A binder for this site had to solve a mixed chemical problem. The surface combined nonpolar side chains with charged groups and exposed backbone, and covering a polar group costs energy unless something replaces the water around it. The target was an ATP-dependent DNA ligase family profile domain-containing protein from Streptomyces, possibly one domain of it, and the binder was a helical minibinder of 88 residues. All structures and effects on binding were computed, and none was tested by experiment.

Target sequence: MSALWPLPLPVTVMRPAAVPAVPAGGGYQHSIKVDGFRAIAAASAEKLVLHSRSGRDLSAEIPEAAALLRDVLPAGTVLDGEVCAVQDGARMDFAGLLRTAAWRRAHGMAVVYVVLDALALGGQDVRPLPLRQRWTLLGEALQGTPLRPVMATEDREVALQWAADLAPAGVEGIVSRRWDSPYNPRLARAWVKWRRTDTVDAAVLAVLGPPRRPHAVRVLLEGVAVTTSPRLTSVQAAQVARAAAGHLGAVRTRADGTAEHSVTAGLVAEVRATSGRHRTVTFVRLRPPD

Starting binder: NDEFSEENFRNIYKLKKLFKKLVLNLLILMNKKKNPDSDDEEIQKVIRKVEKYLKEFEKILKKVKGKKKEFYRKTLKYFEKEFNHIRQ

Modelled complex:
Amino acid sequence: MSALWPLPLPVTVMRPAAVPAVPAGGGYQHSIKVDGFRAIAAASAEKLVLHSRSGRDLSAEIPEAAALLRDVLPAGTVLDGEVCAVQDGARMDFAGLLRTAAWRRAHGMAVVYVVLDALALGGQDVRPLPLRQRWTLLGEALQGTPLRPVMATEDREVALQWAADLAPAGVEGIVSRRWDSPYNPRLARAWVKWRRTDTVDAAVLAVLGPPRRPHAVRVLLEGVAVTTSPRLTSVQAAQVARAAAGHLGAVRTRADGTAEHSVTAGLVAEVRATSGRHRTVTFVRLRPPD
Amino acid sequence: NDEFSEENFRNIYKLKKLFKKLVLNLLILMNKKKNPDSDDEEIQKVIRKVEKYLKEFEKILKKVKGKKKEFYRKTLKYFEKEFNHIRQ
């Protein structure tokens, strides 16, 4: 009697790097990003292991997923996936995953496992293969099961429309993966993620810091003047500096010593206001002139 | 231009709502173990919902004009393929 999984557990998972935009150009697979628990599922002849991104055993917390996967996953299989809770066909509900299984059952929640990648199939470690080959093998391996790979496309514009249409269902954004990449957590930017967020336009009232390298802007957001946070990136600062050149008016020194220059042109910033305990207004970009 | 009519915008909105319903119900169906004796009634209810949504999607798609028609046609074909796989 021996285990038929070819990898030591826990597996170190791929962690997508955050990016401000879905990558352009070819060579990427784009998939919808859903809100759930990253989970490695590994099956032997006798046992199913379901572990979190950090390696913690999830079987007690989400026994529905463990039971389903135990019933359908052949020995020698290791999958990378996402555990999601779905409320009565209405939306994905991350908070439901934090409840007990009894609570989820009582409230009509389905627990589903969405497959992101294959790490081992038929007892063979497939991580060294490019994603394109792993994806083909995964599709073949899942044909006898109710499991399906995550919705994915090579067409960037289709992926963006999917994320926009499915935001009310709980889709957070897009994960883009290099087709030619092995499954190797040390590879920077083989996987990237773009998180879809609602943004709003706000008139720029002032520029803070050195005019050629501004640190922040003040904007009029829903009738309230607010300063953006965190500090502008180099790219953002250059955009603001270029747009404000020749349009800076009165200067004053704030209490913290920061220079503040009023803006005399009609500049509009795209900003993001976060909800929660530490509400912030984050600068995204200046809107292009019309 | 029929592409920018109120009726066309309403039809596109209906497709977006059906798209959400299809994704969520196919997710539920994908991970259910098919057993006609144990939880067959709930599985069959989901299958019937998906069949209804696909028929309604196709009906509305025929009325849609403009650039978004091709996107939603491809989307319909994707879901028909996934549904056929899952219900096998």

Each variant was made by editing the reference, meaning the best binder so far, and was compared with it. The starting binder was the first reference.

## Variant 1: V23->F

In the binder's first helix, V23 rested against target L166. The prediction was that, edited by V23->F, the binder would hold the target far more strongly.

The ring kept that contact and reached target I32, M92, M151, A169 and V171, while binder F79 came to lie against target M151. Valine had probably supplied too little hydrophobic bulk for this nonpolar pocket. This variant became the reference.

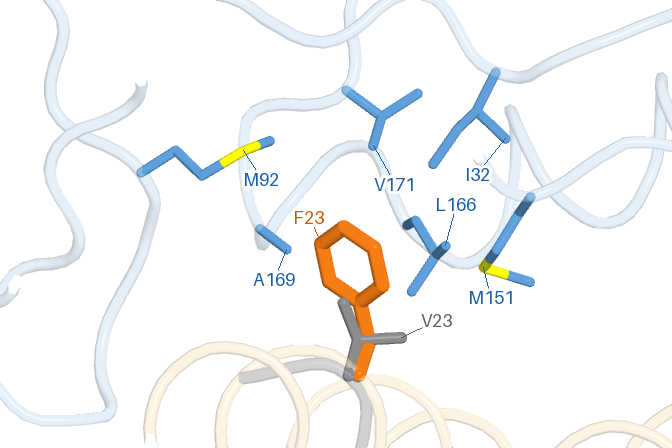
V23->F, with the old binder laid onto the new pose, showing the old side chain in gray, the new in orange and target I32, M92, M151, L166, A169 and V171 in blue. Dashes in these pictures mark polar contacts in a single prediction; the description keeps to bonds found in a majority of the models.

## Variant 2: F19->T and D39->T

Binder F19, in the first helix, touched target M151, W162, D165 and L166, whereas binder D39 sat in a loop without lasting target contact. Together, F19->T and D39->T left the design a stronger predicted binder.

T19 touched only target D165 and L166, and T39 stayed free. A small polar residue may have suited the acidic neighbor better than a ring, but the contacts did not explain the gain, and neither edit was isolated. Both were carried forward.

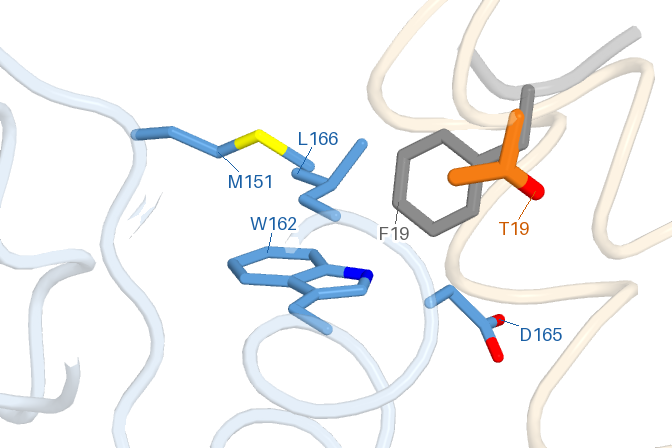
F19->T beside target M151, W162, D165 and L166.

## Variant 3: M30->Q

Farther along the first helix, binder M30 leaned on target R148. Modeling estimated that M30->Q did not appreciably change binding.

Glutamine, polar but similar in length, met the same arginine, so reach perhaps mattered more there than hydrophobicity. The reference kept methionine.

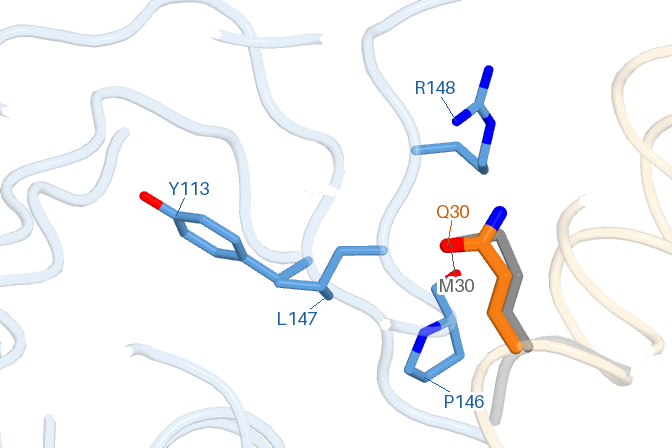
M30->Q near target Y113, P146, L147 and R148.

## Variant 4: N31->D

Binder N31, also in the first helix, touched target A110 and hydrogen-bonded to the backbone of V111. Computed against the reference, N31->D was flat for binding.

Aspartate preserved both interactions, although binder K34 lost touch with target V72. The added charge apparently offered nothing over the amide, and the edit was dropped.

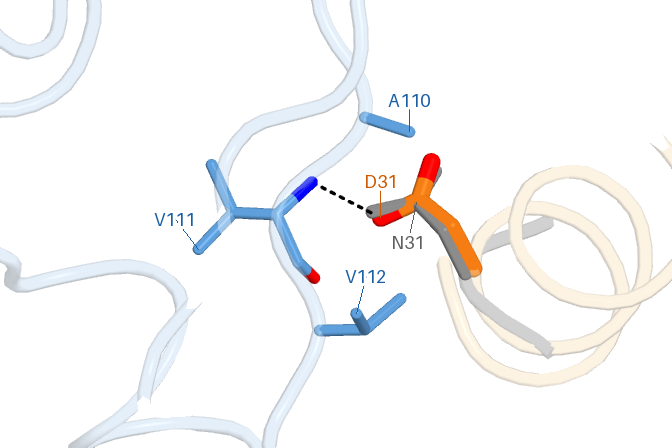
N31->D with target A110, V111 and V112.

## Variant 5: Y72->F

In the binder's third helix, Y72 lay against target D165 and hydrogen-bonded to it. Predicted affinity following Y72->F turned out essentially unchanged.

Without the hydroxyl, the ring only grazed target Q161 and D165. Binder H85 also lost its contact with target Q143 and its hydrogen bond to R148. A new salt bridge from binder K16 to target D165 may have compensated. Tyrosine stayed.

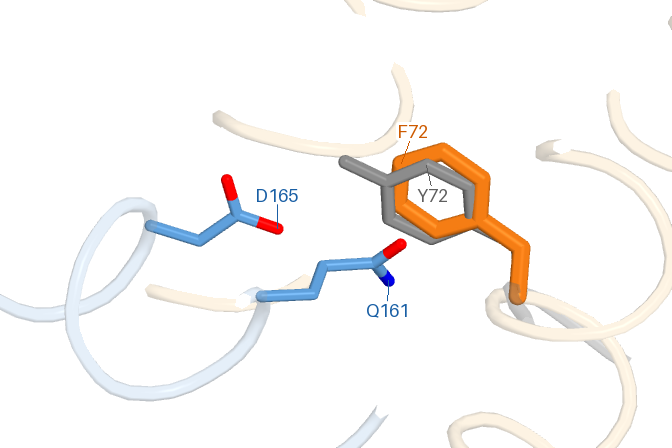
Y72->F beside target Q161 and D165.

## Variant 6: Y78->F

Binder Y78, in the third helix, covered target M151 and W162. With Y78->F, the binder was expected to bind about as strongly as the reference.

Phenylalanine covered the same pair, suggesting that this nonpolar contact had little need of the hydroxyl. The edit was not kept.

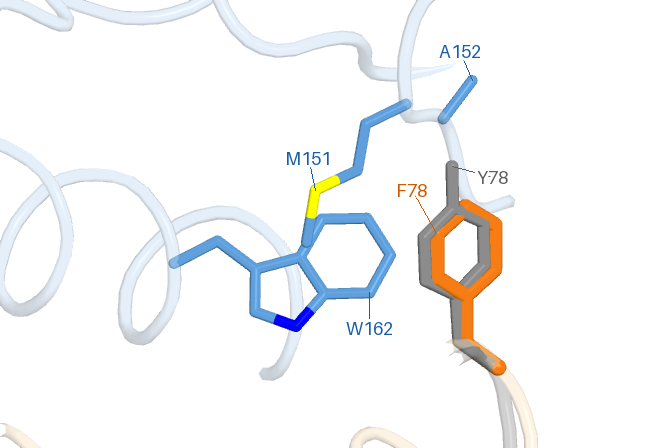
Y78->F near target M151, A152 and W162, with the old binder laid onto the new pose.

## Variant 7: K34->L and F71->I

Binder K34, in the first helix, met target L68, V72 and P146, while binder F71, in the third, only brushed target V158 and Q161. K34->L with F71->I made a stronger binder in the prediction.

L34 added target L147 to the lysine's contacts, and I71 settled against V158 and Q161. Binder M30 shifted from target R148 to V112, P146 and L147. Leucine plausibly suited a nonpolar patch better than a charged residue, and isoleucine may have fitted more snugly than the ring, but their contributions could not be separated. Both entered the reference.

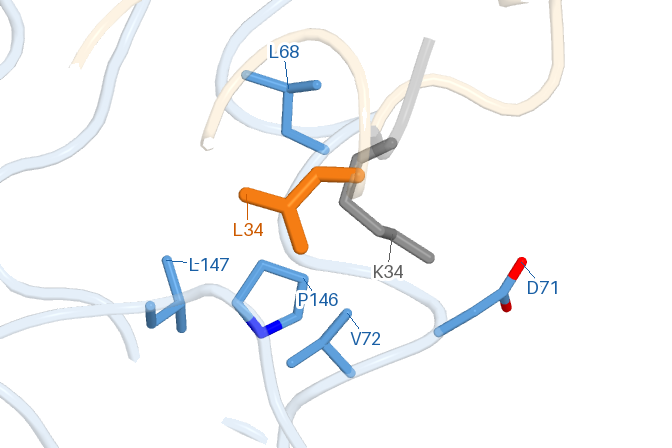
K34->L among target L68, D71, V72, P146 and L147.

## Variant 8: K16->R and H85->L

Binder K16, in the first helix, touched target D165. Binder H85, late in the third, contacted target Q143 and R148 and hydrogen-bonded to R148 and the backbone of L142 and T145. By the model's estimate, K16->R with H85->L made no real difference to binding.

R16 formed a salt bridge with D165, L85 retained only packing against R148, and binder I28 parted from target D88. Gains and losses may have canceled. Neither edit was kept.

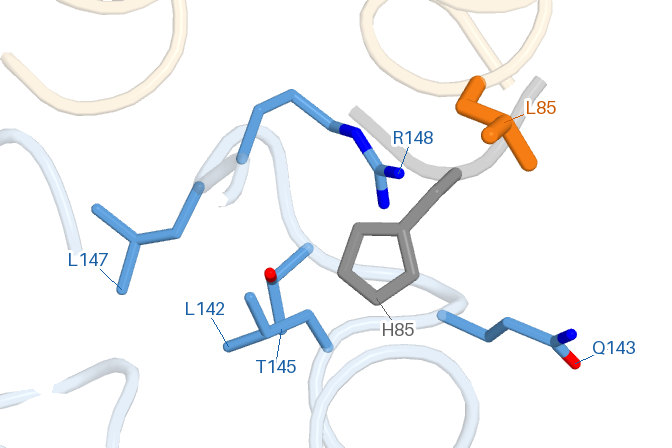
H85->L with target L142, Q143, T145, L147 and R148.

## Variant 9: K74->R

From the third helix, binder K74 made a salt bridge with target D155 and touched V158. The computed comparison of K74->R with the reference was neutral for binding.

Arginine held the bridge but lost V158, and binder I28 lost target D88. Either positive side chain seemed adequate, and lysine remained.

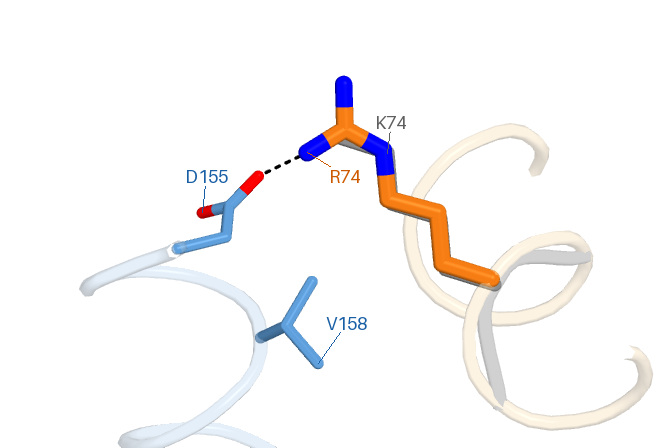
K74->R beside target D155 and V158.

## Variant 10: Y72->N and H85->F

In this reference, binder Y72 hydrogen-bonded to target Q161 and D165, and binder H85 to target L142, T145 and R148. After Y72->N and H85->F, modeled affinity came out about the same.

N72 bonded only to Q161, and F85 simply rested on R148. Binder I28, M30 and K68 lost packing against target D88, V112 and Q161, respectively. The missing hydrogen bonds were perhaps worth little because water could replace them. The reference stood.

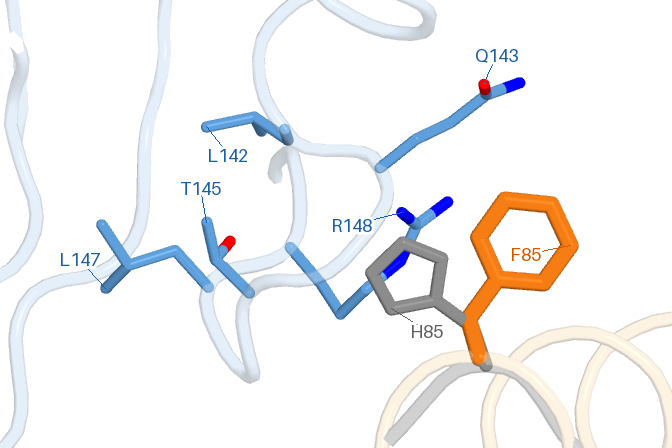
H85->F near target L142, Q143, T145, L147 and R148.

## Variant 11: F23->I and K49->L

Binder F23 occupied the pocket of target I32, M92, M151, L166, A169 and V171, while K49, in the binder's second helix, had no stable target contact. Given F23->I and K49->L, the binder was predicted to bind about as strongly as before.

I23 reached only M151 and L166, L49 stayed off the interface, and binder T19 lost target D165. The contacts did not explain this tolerance. Isoleucine, a little larger than valine, may have supplied enough bulk in this background, or L49 may have offset a loss. Neither edit was adopted.

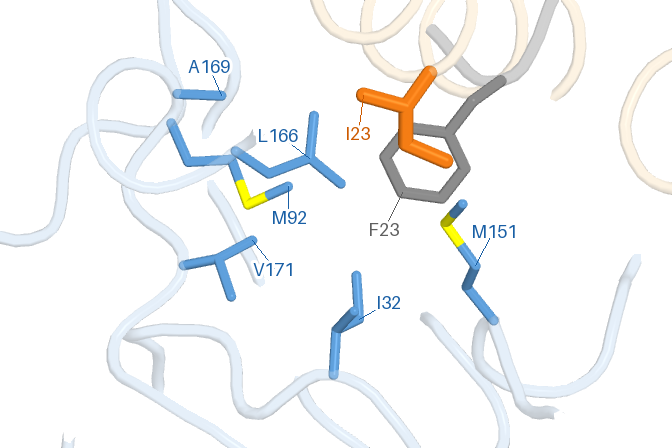
F23->I among target I32, M92, M151, L166, A169 and V171.

## Variant 12: K68->Q

Binder K68, in the third helix, lay along target Q161 and hydrogen-bonded to it. K68->Q left an equally good predicted binder.

Glutamine kept the bond without the packing, and binder I28 lost target D88. The bond apparently needed no positive charge. The reference retained lysine.

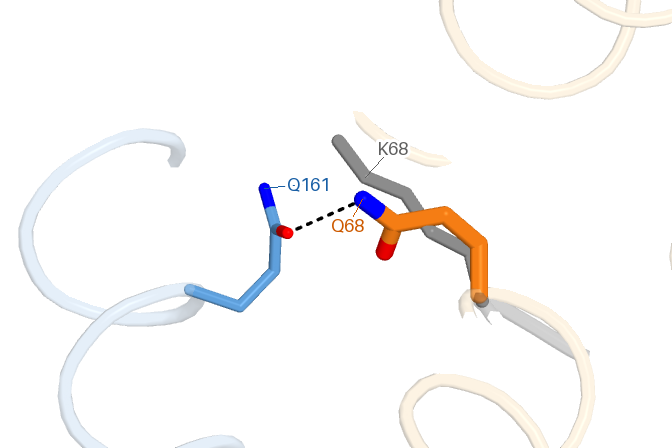
K68->Q beside target Q161.

## Variant 13: Y78->L and H85->V

Binder Y78 sat on target M151 and W162, and binder H85 engaged target L142, Q143, T145 and R148. The model estimated that Y78->L with H85->V left binding much as it was.

L78 maintained both contacts, whereas V85 touched only R148. This suggested that neither the aromatic ring at 78 nor the histidine's hydrogen bonds were essential. Both edits were set aside.

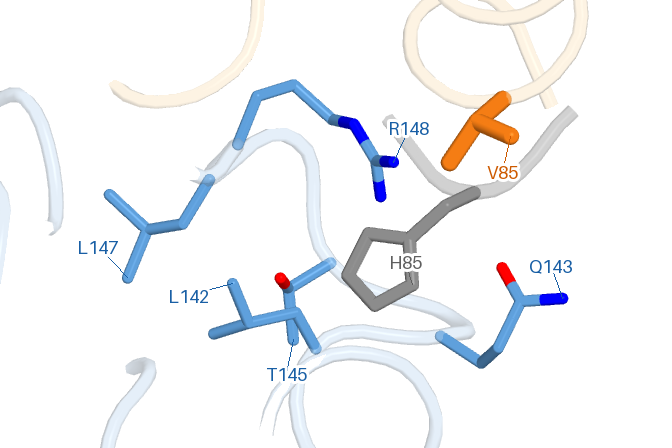
H85->V with target L142, Q143, T145, L147 and R148.

## Variant 14: K81->R

In the third helix, binder K81 made only glancing contact with target R148. Set against the reference, K81->R had a flat computed effect on binding.

The new arginine put its positive charge near that of R148. Solvent or the nearby binder E82 may have softened any repulsion. The edit was not carried forward.

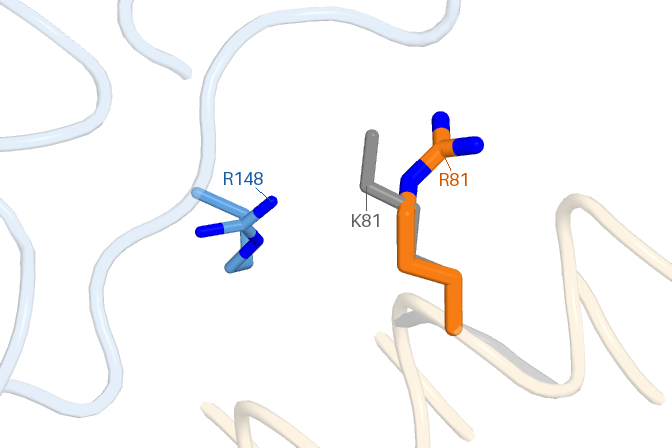
K81->R near target R148.

## Variant 15: I28->N and Y78->V

Binder I28, in the first helix, contacted target V86 and D88, and binder Y78 contacted target M151 and W162. Predicted affinity following I28->N and Y78->V proved roughly unchanged.

N28 had no lasting contact, but V78 still reached both partners. Binder L27 lost target V86, and binder H85 traded its hydrogen bond with target R148 for one with the L147 backbone. Position 28 was probably peripheral. The reference was retained.

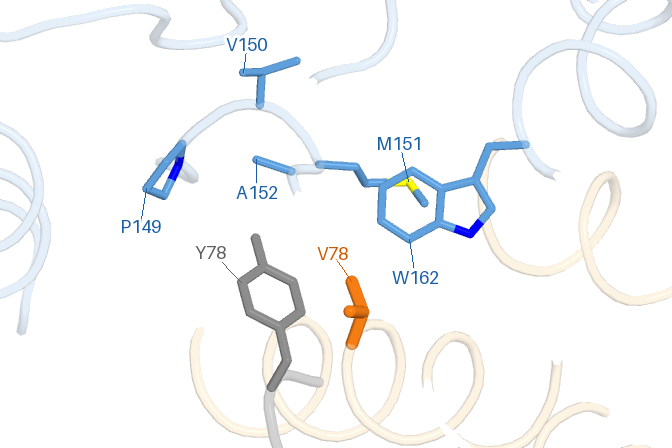
Y78->V beside target P149, V150, M151, A152 and W162.

## Variant 16: I28->N and Y78->F

The same binder residues were edited again, I28 from its place on target V86 and D88, and Y78 from target M151 and W162. Carrying I28->N and Y78->F, the binder was expected to hold the target about equally well.

N28 again disengaged, while F78 preserved the tyrosine's contacts. Because Y78->F alone had been neutral in an earlier reference, I28 likely contributed little. Neither edit was kept.

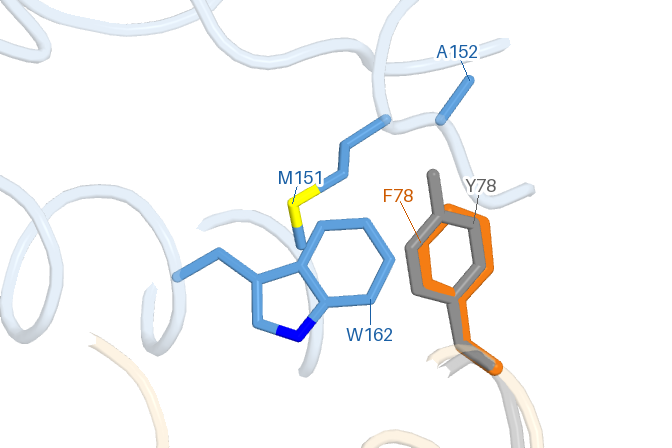
Y78->F with target M151, A152 and W162, the old binder overlaid on the new pose.

## Variant 17: N31->Q and K33->R

In the first helix, binder N31 touched target A110 and bonded to the V111 backbone, and binder K33 lay against target P146. N31->Q with K33->R yielded a binder of similar predicted strength.

Q31 touched A110 and V112 without the backbone bond, and R33 stayed on P146. Binder L27, I28 and M30 lost target V86, D88 and V112, respectively. This region seemed to tolerate some repacking, and the reference did not change.

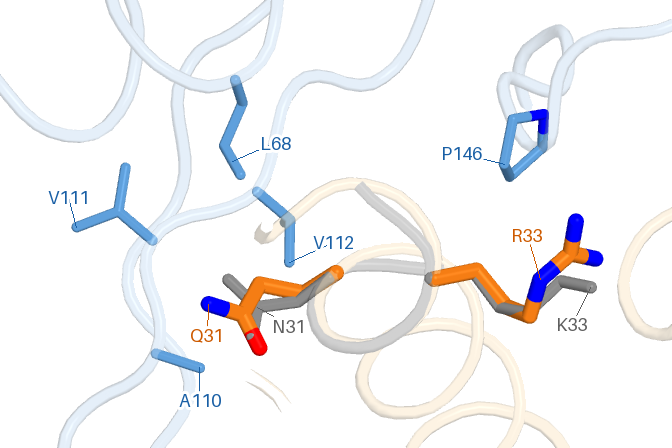
N31->Q and K33->R near target L68, A110, V111, V112 and P146.

## The overall best and what the predictions favored

The best design was variant 7, which carried F19->T, V23->F, K34->L, D39->T and F71->I and was predicted to bind far better than the start.

Final binder: NDEFSEENFRNIYKLKKLTKKLFLNLLILMNKKLNPDSTDEEIQKVIRKVEKYLKEFEKILKKVKGKKKEIYRKTLKYFEKEFNHIRQ

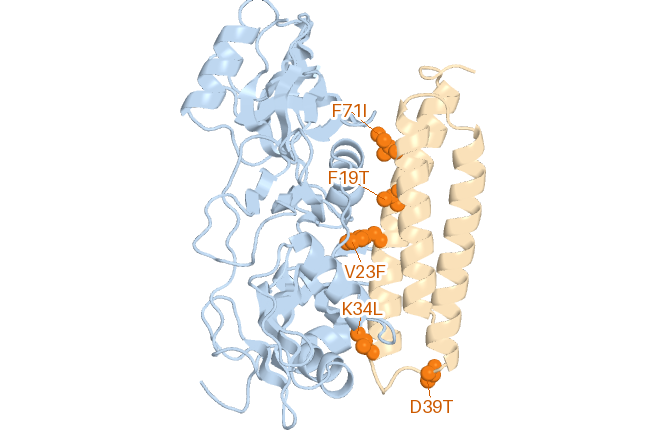
The whole final complex, with the target in pale blue, the binder in pale orange and side chains that differ from the start as orange spheres.

The predictions favored an interface carried by the binder's first and third helices. Binder position 23 called for a hydrophobic side chain larger than valine in the pocket around target M151 and L166. Phenylalanine gave the only gain traceable to a single edit, and isoleucine held level in a paired edit. Leucine at 34, on target L68, V72, P146 and L147, was favored jointly with isoleucine at 71, on target V158 and Q161. Threonine at 19 was favored over phenylalanine, though only in company with threonine at 39.

Elsewhere the predictions were permissive. Aromatic and aliphatic residues at binder position 78 all covered target M151 and W162, either positive residue at 74 paired with target D155, and lysine or glutamine at 68 bonded to target Q161. Binder positions 28, 72 and 85 could shed contacts without evident cost. The polar links from binder K20, T75 and E82 to target A90, W162 and R148, respectively, were never varied, so their worth remained unknown.

The predictions argued against underfilling the pocket at binder position 23 and, less certainly, against bulky rings at 19 and 71 or a charge at 34. They favored matching side-chain size to the target's nonpolar patches over reworking the polar contacts around them.